An antibody Fv against a PRC-barrel protein

The target is a PRC-barrel domain-containing protein from a Thermoproteota archaeon.

Target sequence: MARRVSELYDLEVYTTDGKFIGTVDDIVFDDAGGRLAAIVVALDEKGRERRTIPYSAIRACADIILVSV

Starting Fv, numbered sequentially along each chain: VH: QVQLVQSGAEVKKPGASVKVSCKASGYTFDYYDDNWVRQAPRQGLEWMGMISDFRDIIRYAQKFKDRVTMTRDTSTSTVYMELSSLRSEDTAVYYCARTELTPEIGAFQYWGQGTLVTVSS VL: DIVMTQTPLSLSVTPGQPASISCRSSESLVLSPDYTLLYWYLHKPGQPPQLLIYLVSKRASGVPDRFSGSGSGTDFTLKISRVEAEDVGVYYCMQSLKKPITFGGGTKVEIK

Computed backbone of the complex, before any changes:
């Protein structure tokens, strides 16, 4: 199933044990492979702390994202 | 324990706007989303949208997108829902409901007492 | 939008007897094997709604163990093992997998 990348921005991100991490702030695209490489998650209110989570760590993606980190 | 206290009942004419407030008190350790849910007479619950305290992220239900505005005032621990271009079908009790994000993911743990908005034709 | 269908619309239950409420969703509510985003609320007369069950089967803080939730995928059940007078009200299921967040139509529980 295809999904617009714009739909991923601002989604809430949780660990697989249910701990809230933050919200999607940016997407990393692999232009050599033509695929999504990572999501960038803002960890605080002002987005000063950010965490890049590789696409391979995403375990579920609906209107909530689960990651294995 | 969090308590949510809403503003009082309102009577409006069609075409007007209403702004309902929801003031939070009590200790909150985690980030949260504040949701707005309404219930028309003899009907079920209808989600209108939410505003997060994490980065002020807002989501509106498509049905209300053009008429609803949600805002947050951190200095008073208050969220607002404003609904414009009121119709008689907007007569309902409006609830605020809070989700603490960890660990209950998506649950509405705390609810305000409700605000009756009556739109008389 | 995910449609949530509750049955029955109402129950009249003798005190101390069990009650069972069904909720069906138009789509699977499974996010992952450990997370199915289905919730139950009780709306008692004169009170705001209260959370009973989250993530299908987990009881919210302070909810008696006579309340239990079960189900999978698209079919869910709330059971009250022994209905008490304080359990009177309207019960709603809710999904939070996809926005808009949607509720079932409600099941009114009364004591006869």
């Amino acid at each position: 199933m295809a999904r617009r990348v714009s739909e991923l921005y601002d989604l809430e991100v949780y660990t697989t044990d249910g701990k809230f991490i933050g919200t999607v702030d940016d997407i990393v695209f692999d232009d050599a492979g033509g695929r999504l490489a990572a999501i960038v998650v803002a960890l605080d209110e002002k987005g000063r702390e950010r965490r890049t989570i590789p696409y391979s760590a995403i375990r579920a993606c609906a209107d909530i994202i689960l990651v294995s980190v | 324990q969090v308590q949510l206290v809403q503003s009082g009942a309102e009577v409006k004419k069609p075409g007007a706007s209403v702004k309902v407030s929801c003031k939070a008190s009590g200790y909150t350790f985690d980030y949260y989303d504040d949701n707005w849910v309404r219930q028309a007479p003899r009907q079920g619950l209808e989600w209108m949208g939410m505003i997060s305290d994490f980065r002020d992220i807002i989501r509106y239900a498509q049905k209300f997108k053009d008429r609803v505005t949600m805002t947050r005032d951190t200095s008073t621990s208050t969220v607002y829902m404003e609904l414009s271009s009121l119709r008689s079908e907007d007569t309902a009790v409006y609830y605020c409901a809070r989700t603490e994000l960890t660990p209950e993911i998506g649950a509405f743990q705390y609810w305000g007492q409700g605000t009756l908005v009556t739109v008389s034709s | 939008d995910i449609v949530m269908t509750q049955t029955p619309l109402s129950l009249s239950v003798t005190p101390g007897q069990p009650a069972s409420i069904s909720c069906r969703s138009s789509e699977s509510l499974v996010l992952s094997p450990d997370y199915t985003l289905l919730y139950w609320y009780l709306h008692k007369p004169g009170q705001p709604p209260q959370l009973l069950i989250y993530l299908v089967s987990k009881r919210a803080s302070g909810v008696p163990d006579r309340f239990s939730g079960s189900g999978s995928g698209t079919d869910f059940t709330l059971k009250i093992s022994r209905v008490e007078a304080e359990d009177v009200g309207v019960y709603y299921c809710m999904q939070s997998l996809k926005k808009p967040i949607t509720f079932g139509g409600g099941t009114k529980v009364e004591i006869k």

All structures and binding changes described here are predictions, not measurements.

1. The first mutant combines heavy D33Y and light L31I. Heavy Asp33 sits near the like-charged target Glu12, and light Leu31 rests against target Ala60, Ile64 and Leu66. Computed binding goes down, so the starting Fv remains the working design. The mutant cannot be placed reliably on the target, and neither mutation can be blamed alone.

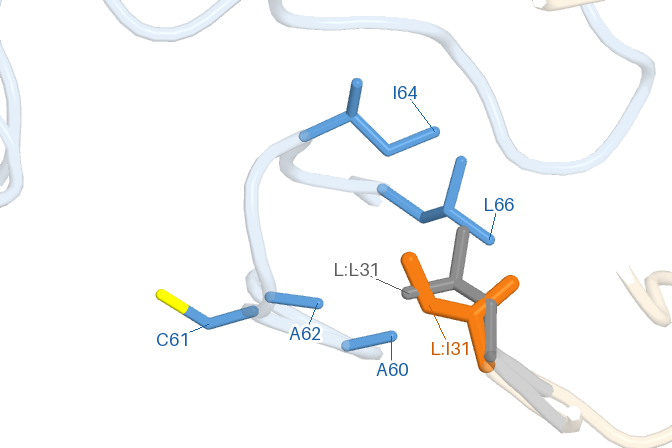
Light L31I beside target Ala60, Ile64 and Leu66, with the old side chain gray, the new one orange and the target residues blue. The close-ups each come from a single predicted structure, whose polar contacts are dashed; the description keeps to bonds found in a majority of the models.

2. Heavy P103R comes with light K98R. Heavy Pro103 only grazes target Gly18, as light Lys98 does target Asp63. The calculation favors the pair, and both enter the working design. Light Arg98 lies against target Ala62 and Asp63, though near the positive target Arg3, while heavy Arg103 finds no lasting partner. Heavy Phe54 gains contact with target Glu45, heavy Leu101 stops packing against target Tyr14, and heavy Thr102 loses its hydrogen bond to the target Phe20 backbone. The added packing may outweigh these costs, but the two mutations cannot be judged separately.

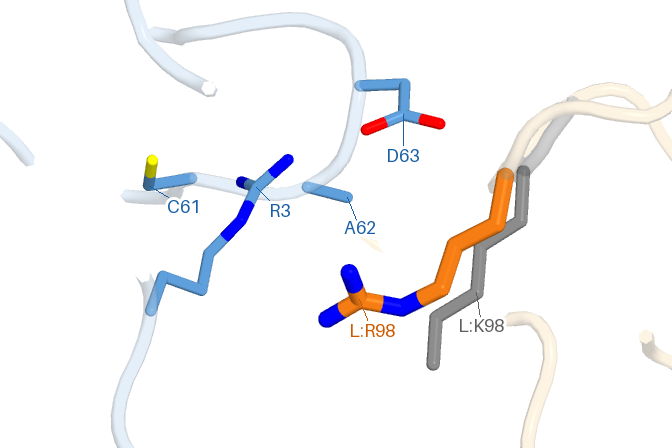
Light K98R with target Arg3, Ala62 and Asp63.

3. Light K99Y replaces a lysine whose backbone hydrogen-bonds to target Asp63. Computed binding falls sharply, and the lysine stays. No dependable model of the complex emerges. Tyrosine has the same backbone atoms, so the cause may be altered loop shape or lost positive charge near the aspartate.

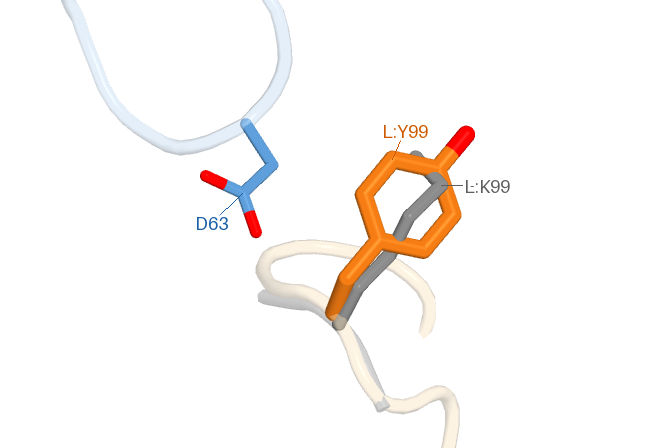
Light K99Y overlaid on the working design's pose, with target Asp63.

4. Heavy D30T is paired with light S96A. Heavy Asp30 has no consistent contact, and light Ser96 just brushes target Ile64. Computed binding goes up, and both mutations carry forward. The new residues touch no more than the old ones, and hydrogen bonds disappear between the heavy Leu101 backbone and target Tyr14, and between light Tyr35 and the target Asp17 backbone. The contacts do not explain the gain.

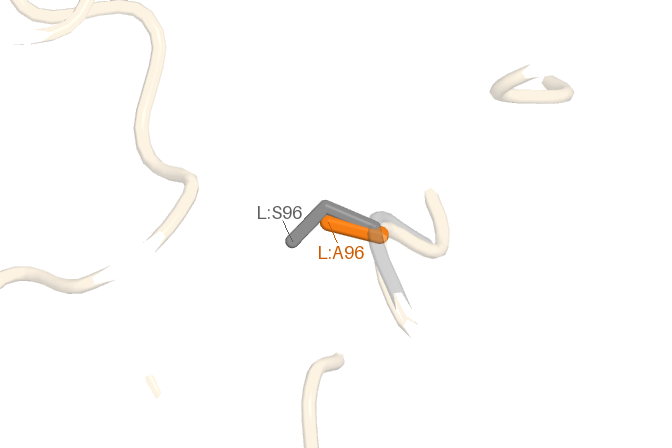
Light S96A, with no target residue close enough to draw.

5. This mutant carries heavy D33S and T102L. Heavy Asp33 neighbors target Glu12, while heavy Thr102 skims target Tyr14 and Gly18. It is disfavored by the calculation and set aside. Heavy Ser33 makes only faint contact with target Glu12, and heavy Leu102 adds glancing contact with target Lys19 and Phe20. Light Tyr35 regains its bond to target Asp17, but heavy Leu101 comes away from target Glu12. Any relief of charge repulsion seems too small to offset the pair's costs.

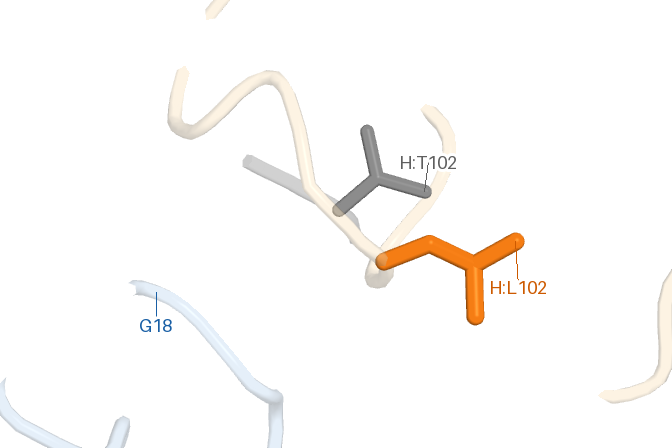
Heavy T102L with target Gly18.

6. Heavy D56N removes the charge from a residue with no regular target partner. Computed binding holds about level, and the working design keeps aspartate. The asparagine is equally unengaged, suggesting that this charge matters little.

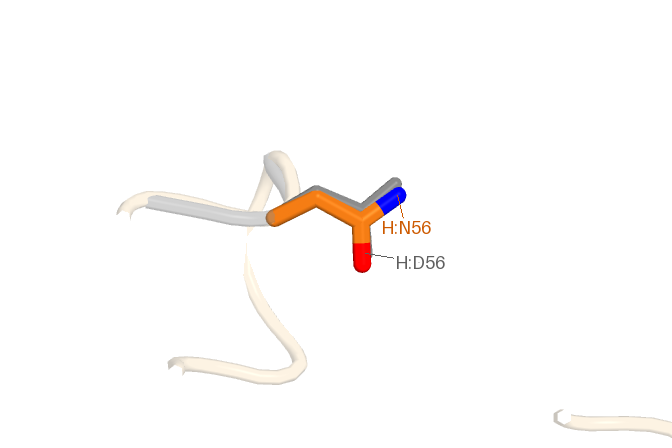
Heavy D56N, with no target residue in drawing range.

7. Heavy R55W changes a CDR-H2 arginine that forms a salt bridge with target Asp25, hydrogen-bonds to target Thr23 and leans on target Ala42 and Glu45. The calculation strongly disfavors it, and arginine is retained. The mutant has no trustworthy bound position. A bulky, neutral ring cannot form the salt bridge and probably suits this acidic patch poorly.

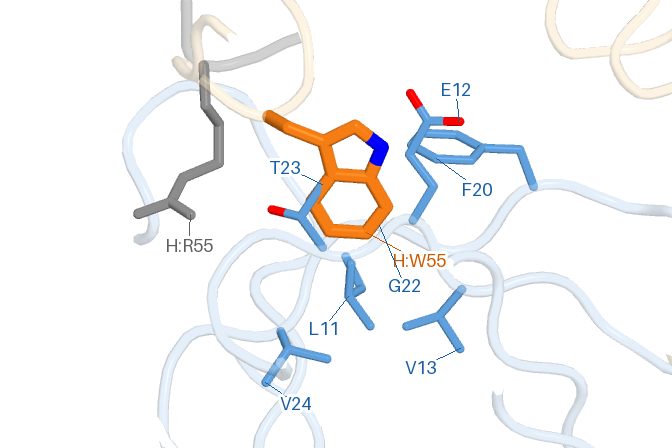
Heavy R55W overlaid on the working design's pose, with target residues including Glu12, Phe20 and Thr23.

8. Heavy D53R and F54N alter adjacent residues. Heavy Asp53 lies near the similarly charged target Glu45, and heavy Phe54 spreads across target Phe20, Gly22, Thr23, Leu43, Asp44 and Glu45. Computed binding drops steeply, so neither is kept. The new contacts cannot be modelled with confidence. Losing the broad aromatic surface is a plausible cause, although the arginine could also be disruptive.

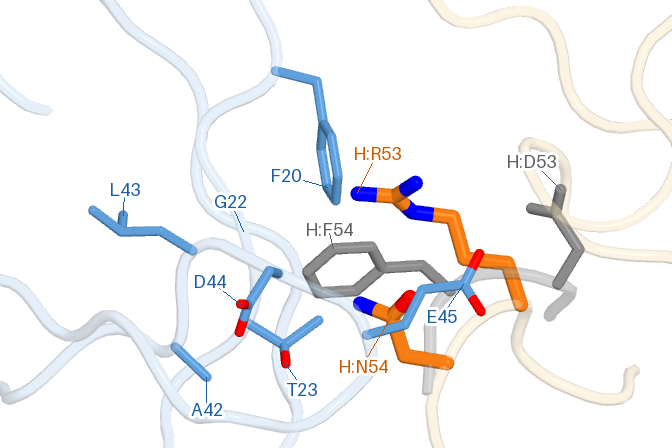
Heavy D53R and F54N overlaid on the working design's pose, with target Phe20, Thr23, Leu43 and Glu45.

9. Heavy Y31K accompanies heavy T102N. The tyrosine lies against target Phe20 and Glu45, and the threonine grazes target Tyr14 and Gly18. The calculation shows no clear preference, leaving the working design unchanged. Heavy Lys31 forms a salt bridge with target Glu45, while heavy Asn102 brushes target Gly18 and Phe20. The backbones of heavy Arg55 and Leu101 gain hydrogen bonds to target Glu45 and Tyr14, respectively. These polar gains may roughly repay the lost aromatic packing.

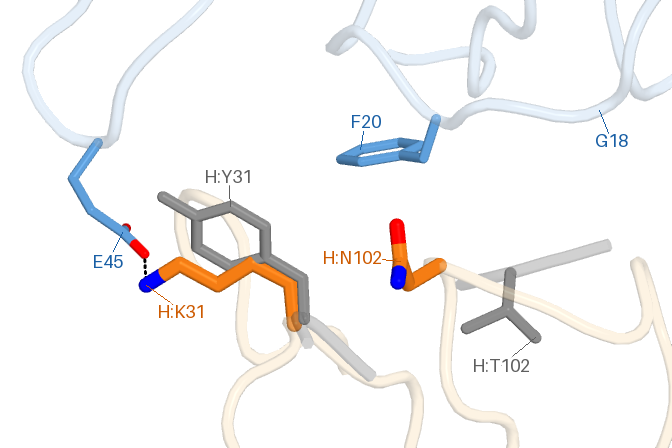
Heavy Y31K and T102N with target Gly18, Phe20 and Glu45.

10. Light K99N puts a short, neutral side chain on the residue whose backbone bonds to target Asp63. Computed binding goes down by a wide margin, and the mutation is dropped. The bound arrangement is uncertain. Since both tyrosine and asparagine fare badly here, excess bulk is a less likely explanation than the loss of lysine's charge or its influence on the loop.

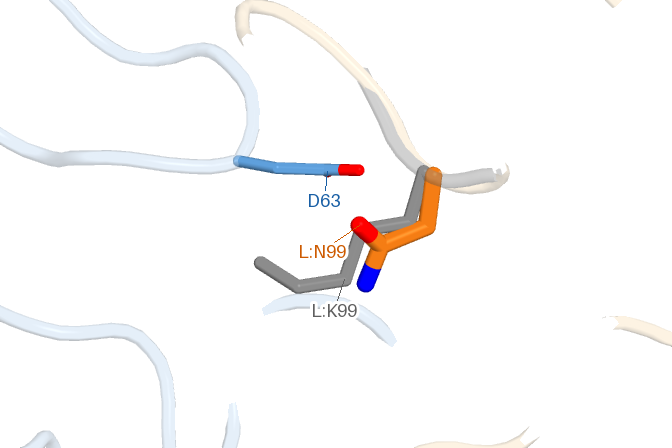
Light K99N overlaid on the working design's pose, with target Asp63.

11. Heavy F29S shrinks a CDR-H1 residue that has no persistent contact with the target. It is favored by the calculation and joins the working design. Serine does not engage the target either, so the contacts offer no explanation. An indirect effect on loop shape is possible.

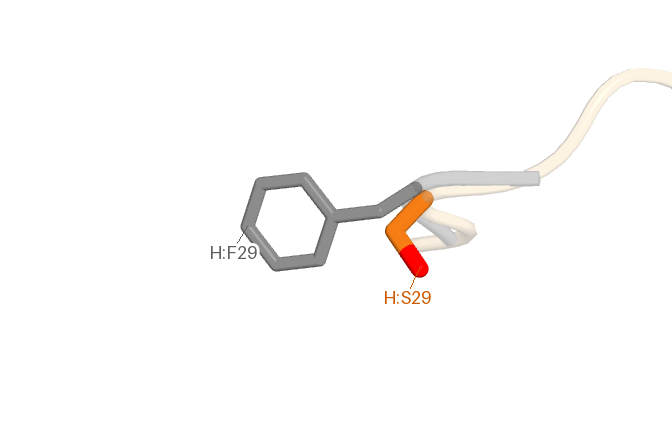
Heavy F29S, with no target residue near enough to show.

12. Heavy R55D reverses the charge of the arginine that bonds to target Asp25 and Thr23. The mutant is heavily disfavored by the calculation and discarded. It yields no convincing complex. An aspartate would forfeit the salt bridge and probably be repelled by target Asp25 and Glu45.

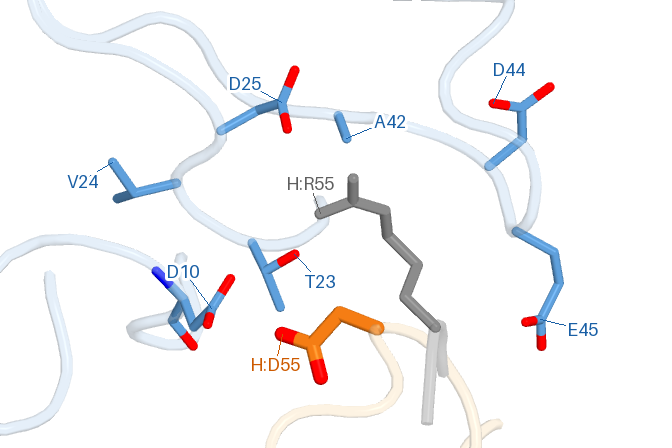
Heavy R55D overlaid on the working design's pose, with target Thr23, Asp25 and Glu45.

13. Heavy L101H is combined with light K99N. Heavy Leu101 sits against target Glu12 and Phe20, and the light Lys99 backbone bonds to target Asp63. Computed binding goes down, and the working design stands. Heavy His101 keeps the packing and adds a hydrogen bond to target Glu12, while light Asn99 preserves the backbone bond, so the contacts do not account for the decline. Light K99N is the likelier cause, given mutant 10. The smaller loss here cannot be credited to histidine, because heavy F29S is now present too.

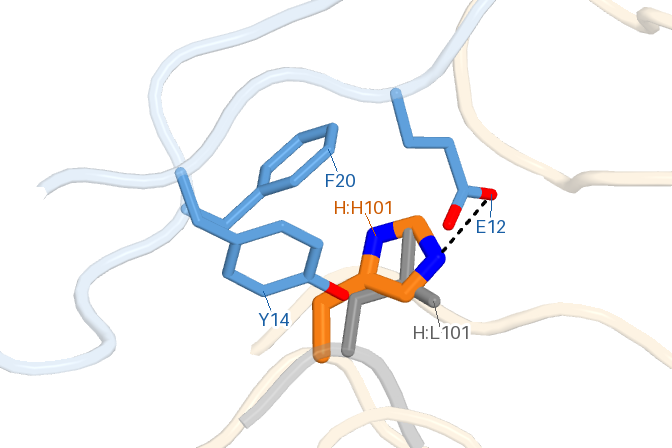
Heavy L101H with target Glu12, Tyr14 and Phe20.

14. Heavy R55K and I57R are made together. Heavy Arg55 bonds to target Thr23 and Asp25, and heavy Ile57 rests on target Asp10 and Thr23. The calculation disfavors the pair, and neither is adopted. Heavy Lys55 keeps the salt bridge and packing but loses the hydrogen bond to target Thr23. Heavy Arg57 keeps the isoleucine's contacts, adding a salt bridge to target Glu12 and a hydrogen bond to the target Asp10 backbone, and heavy Phe54 picks up target Glu45. The lost bond, or the cost of burying another charge, may outweigh these additions.

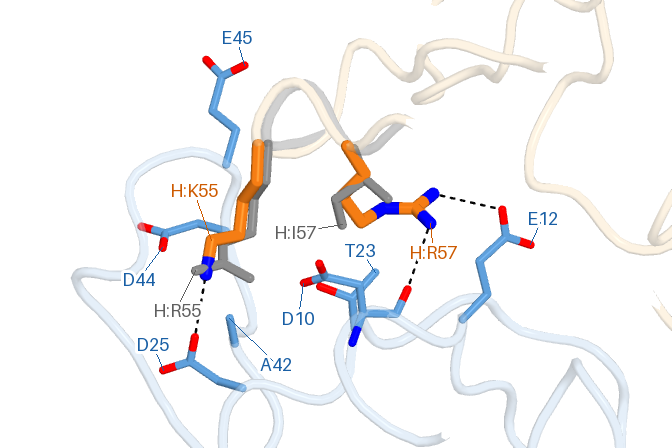
Heavy R55K and I57R with target Asp10, Glu12, Thr23 and Asp25.

15. Light P33E replaces a CDR-L1 proline with no stable hold on the target. Computed binding is essentially unchanged, and proline stays. Glutamate also finds no partner, which probably explains the indifference.

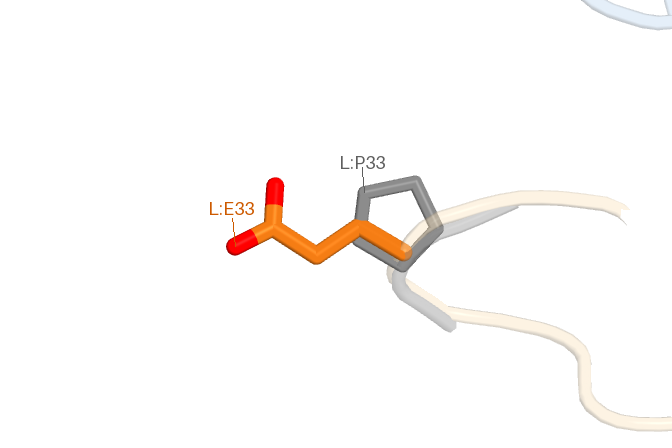
Light P33E, with no target residue close enough to appear.

The best design is mutant 11, carrying heavy F29S, D30T and P103R with light S96A and K98R. Its computed binding is far better than that of the starting Fv, and its interface is modelled with moderate confidence.

Final sequence: VH: QVQLVQSGAEVKKPGASVKVSCKASGYTSTYYDDNWVRQAPRQGLEWMGMISDFRDIIRYAQKFKDRVTMTRDTSTSTVYMELSSLRSEDTAVYYCARTELTREIGAFQYWGQGTLVTVSS VL: DIVMTQTPLSLSVTPGQPASISCRSSESLVLSPDYTLLYWYLHKPGQPPQLLIYLVSKRASGVPDRFSGSGSGTDFTLKISRVEAEDVGVYYCMQALRKPITFGGGTKVEIK

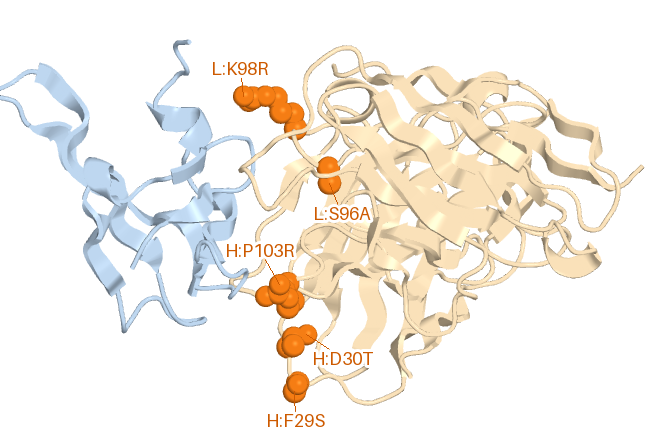
The final complex, with the target pale blue, the binder pale orange and side chains that differ from the start as orange spheres.

The predictions favor arginine at heavy 55, where it engages both target Asp25 and Thr23, flanked by an aromatic ring at heavy 54 and a nonpolar side chain at heavy 57. The support for those flanking residues comes from paired mutations. Heavy Tyr31 and Leu101 cover target Phe20, though lysine at heavy 31 is tolerated alongside heavy T102N. In the final model, heavy Arg103 reaches the target Asp17 backbone.

On the light chain, the predictions favor lysine at 99 beside target Asp63. The best model also uses nonpolar light Leu31 against target Ala60, Ile64 and Leu66, light Leu97 and Arg98 against target Ala62, and light Tyr35 for hydrogen bonds to the target backbone. They argue against tryptophan or aspartate at heavy 55 and tyrosine or asparagine at light 99. Extra polar contacts do not reliably raise computed binding, whereas the favored mutants all change loop residues that previously touched the target faintly or not at all.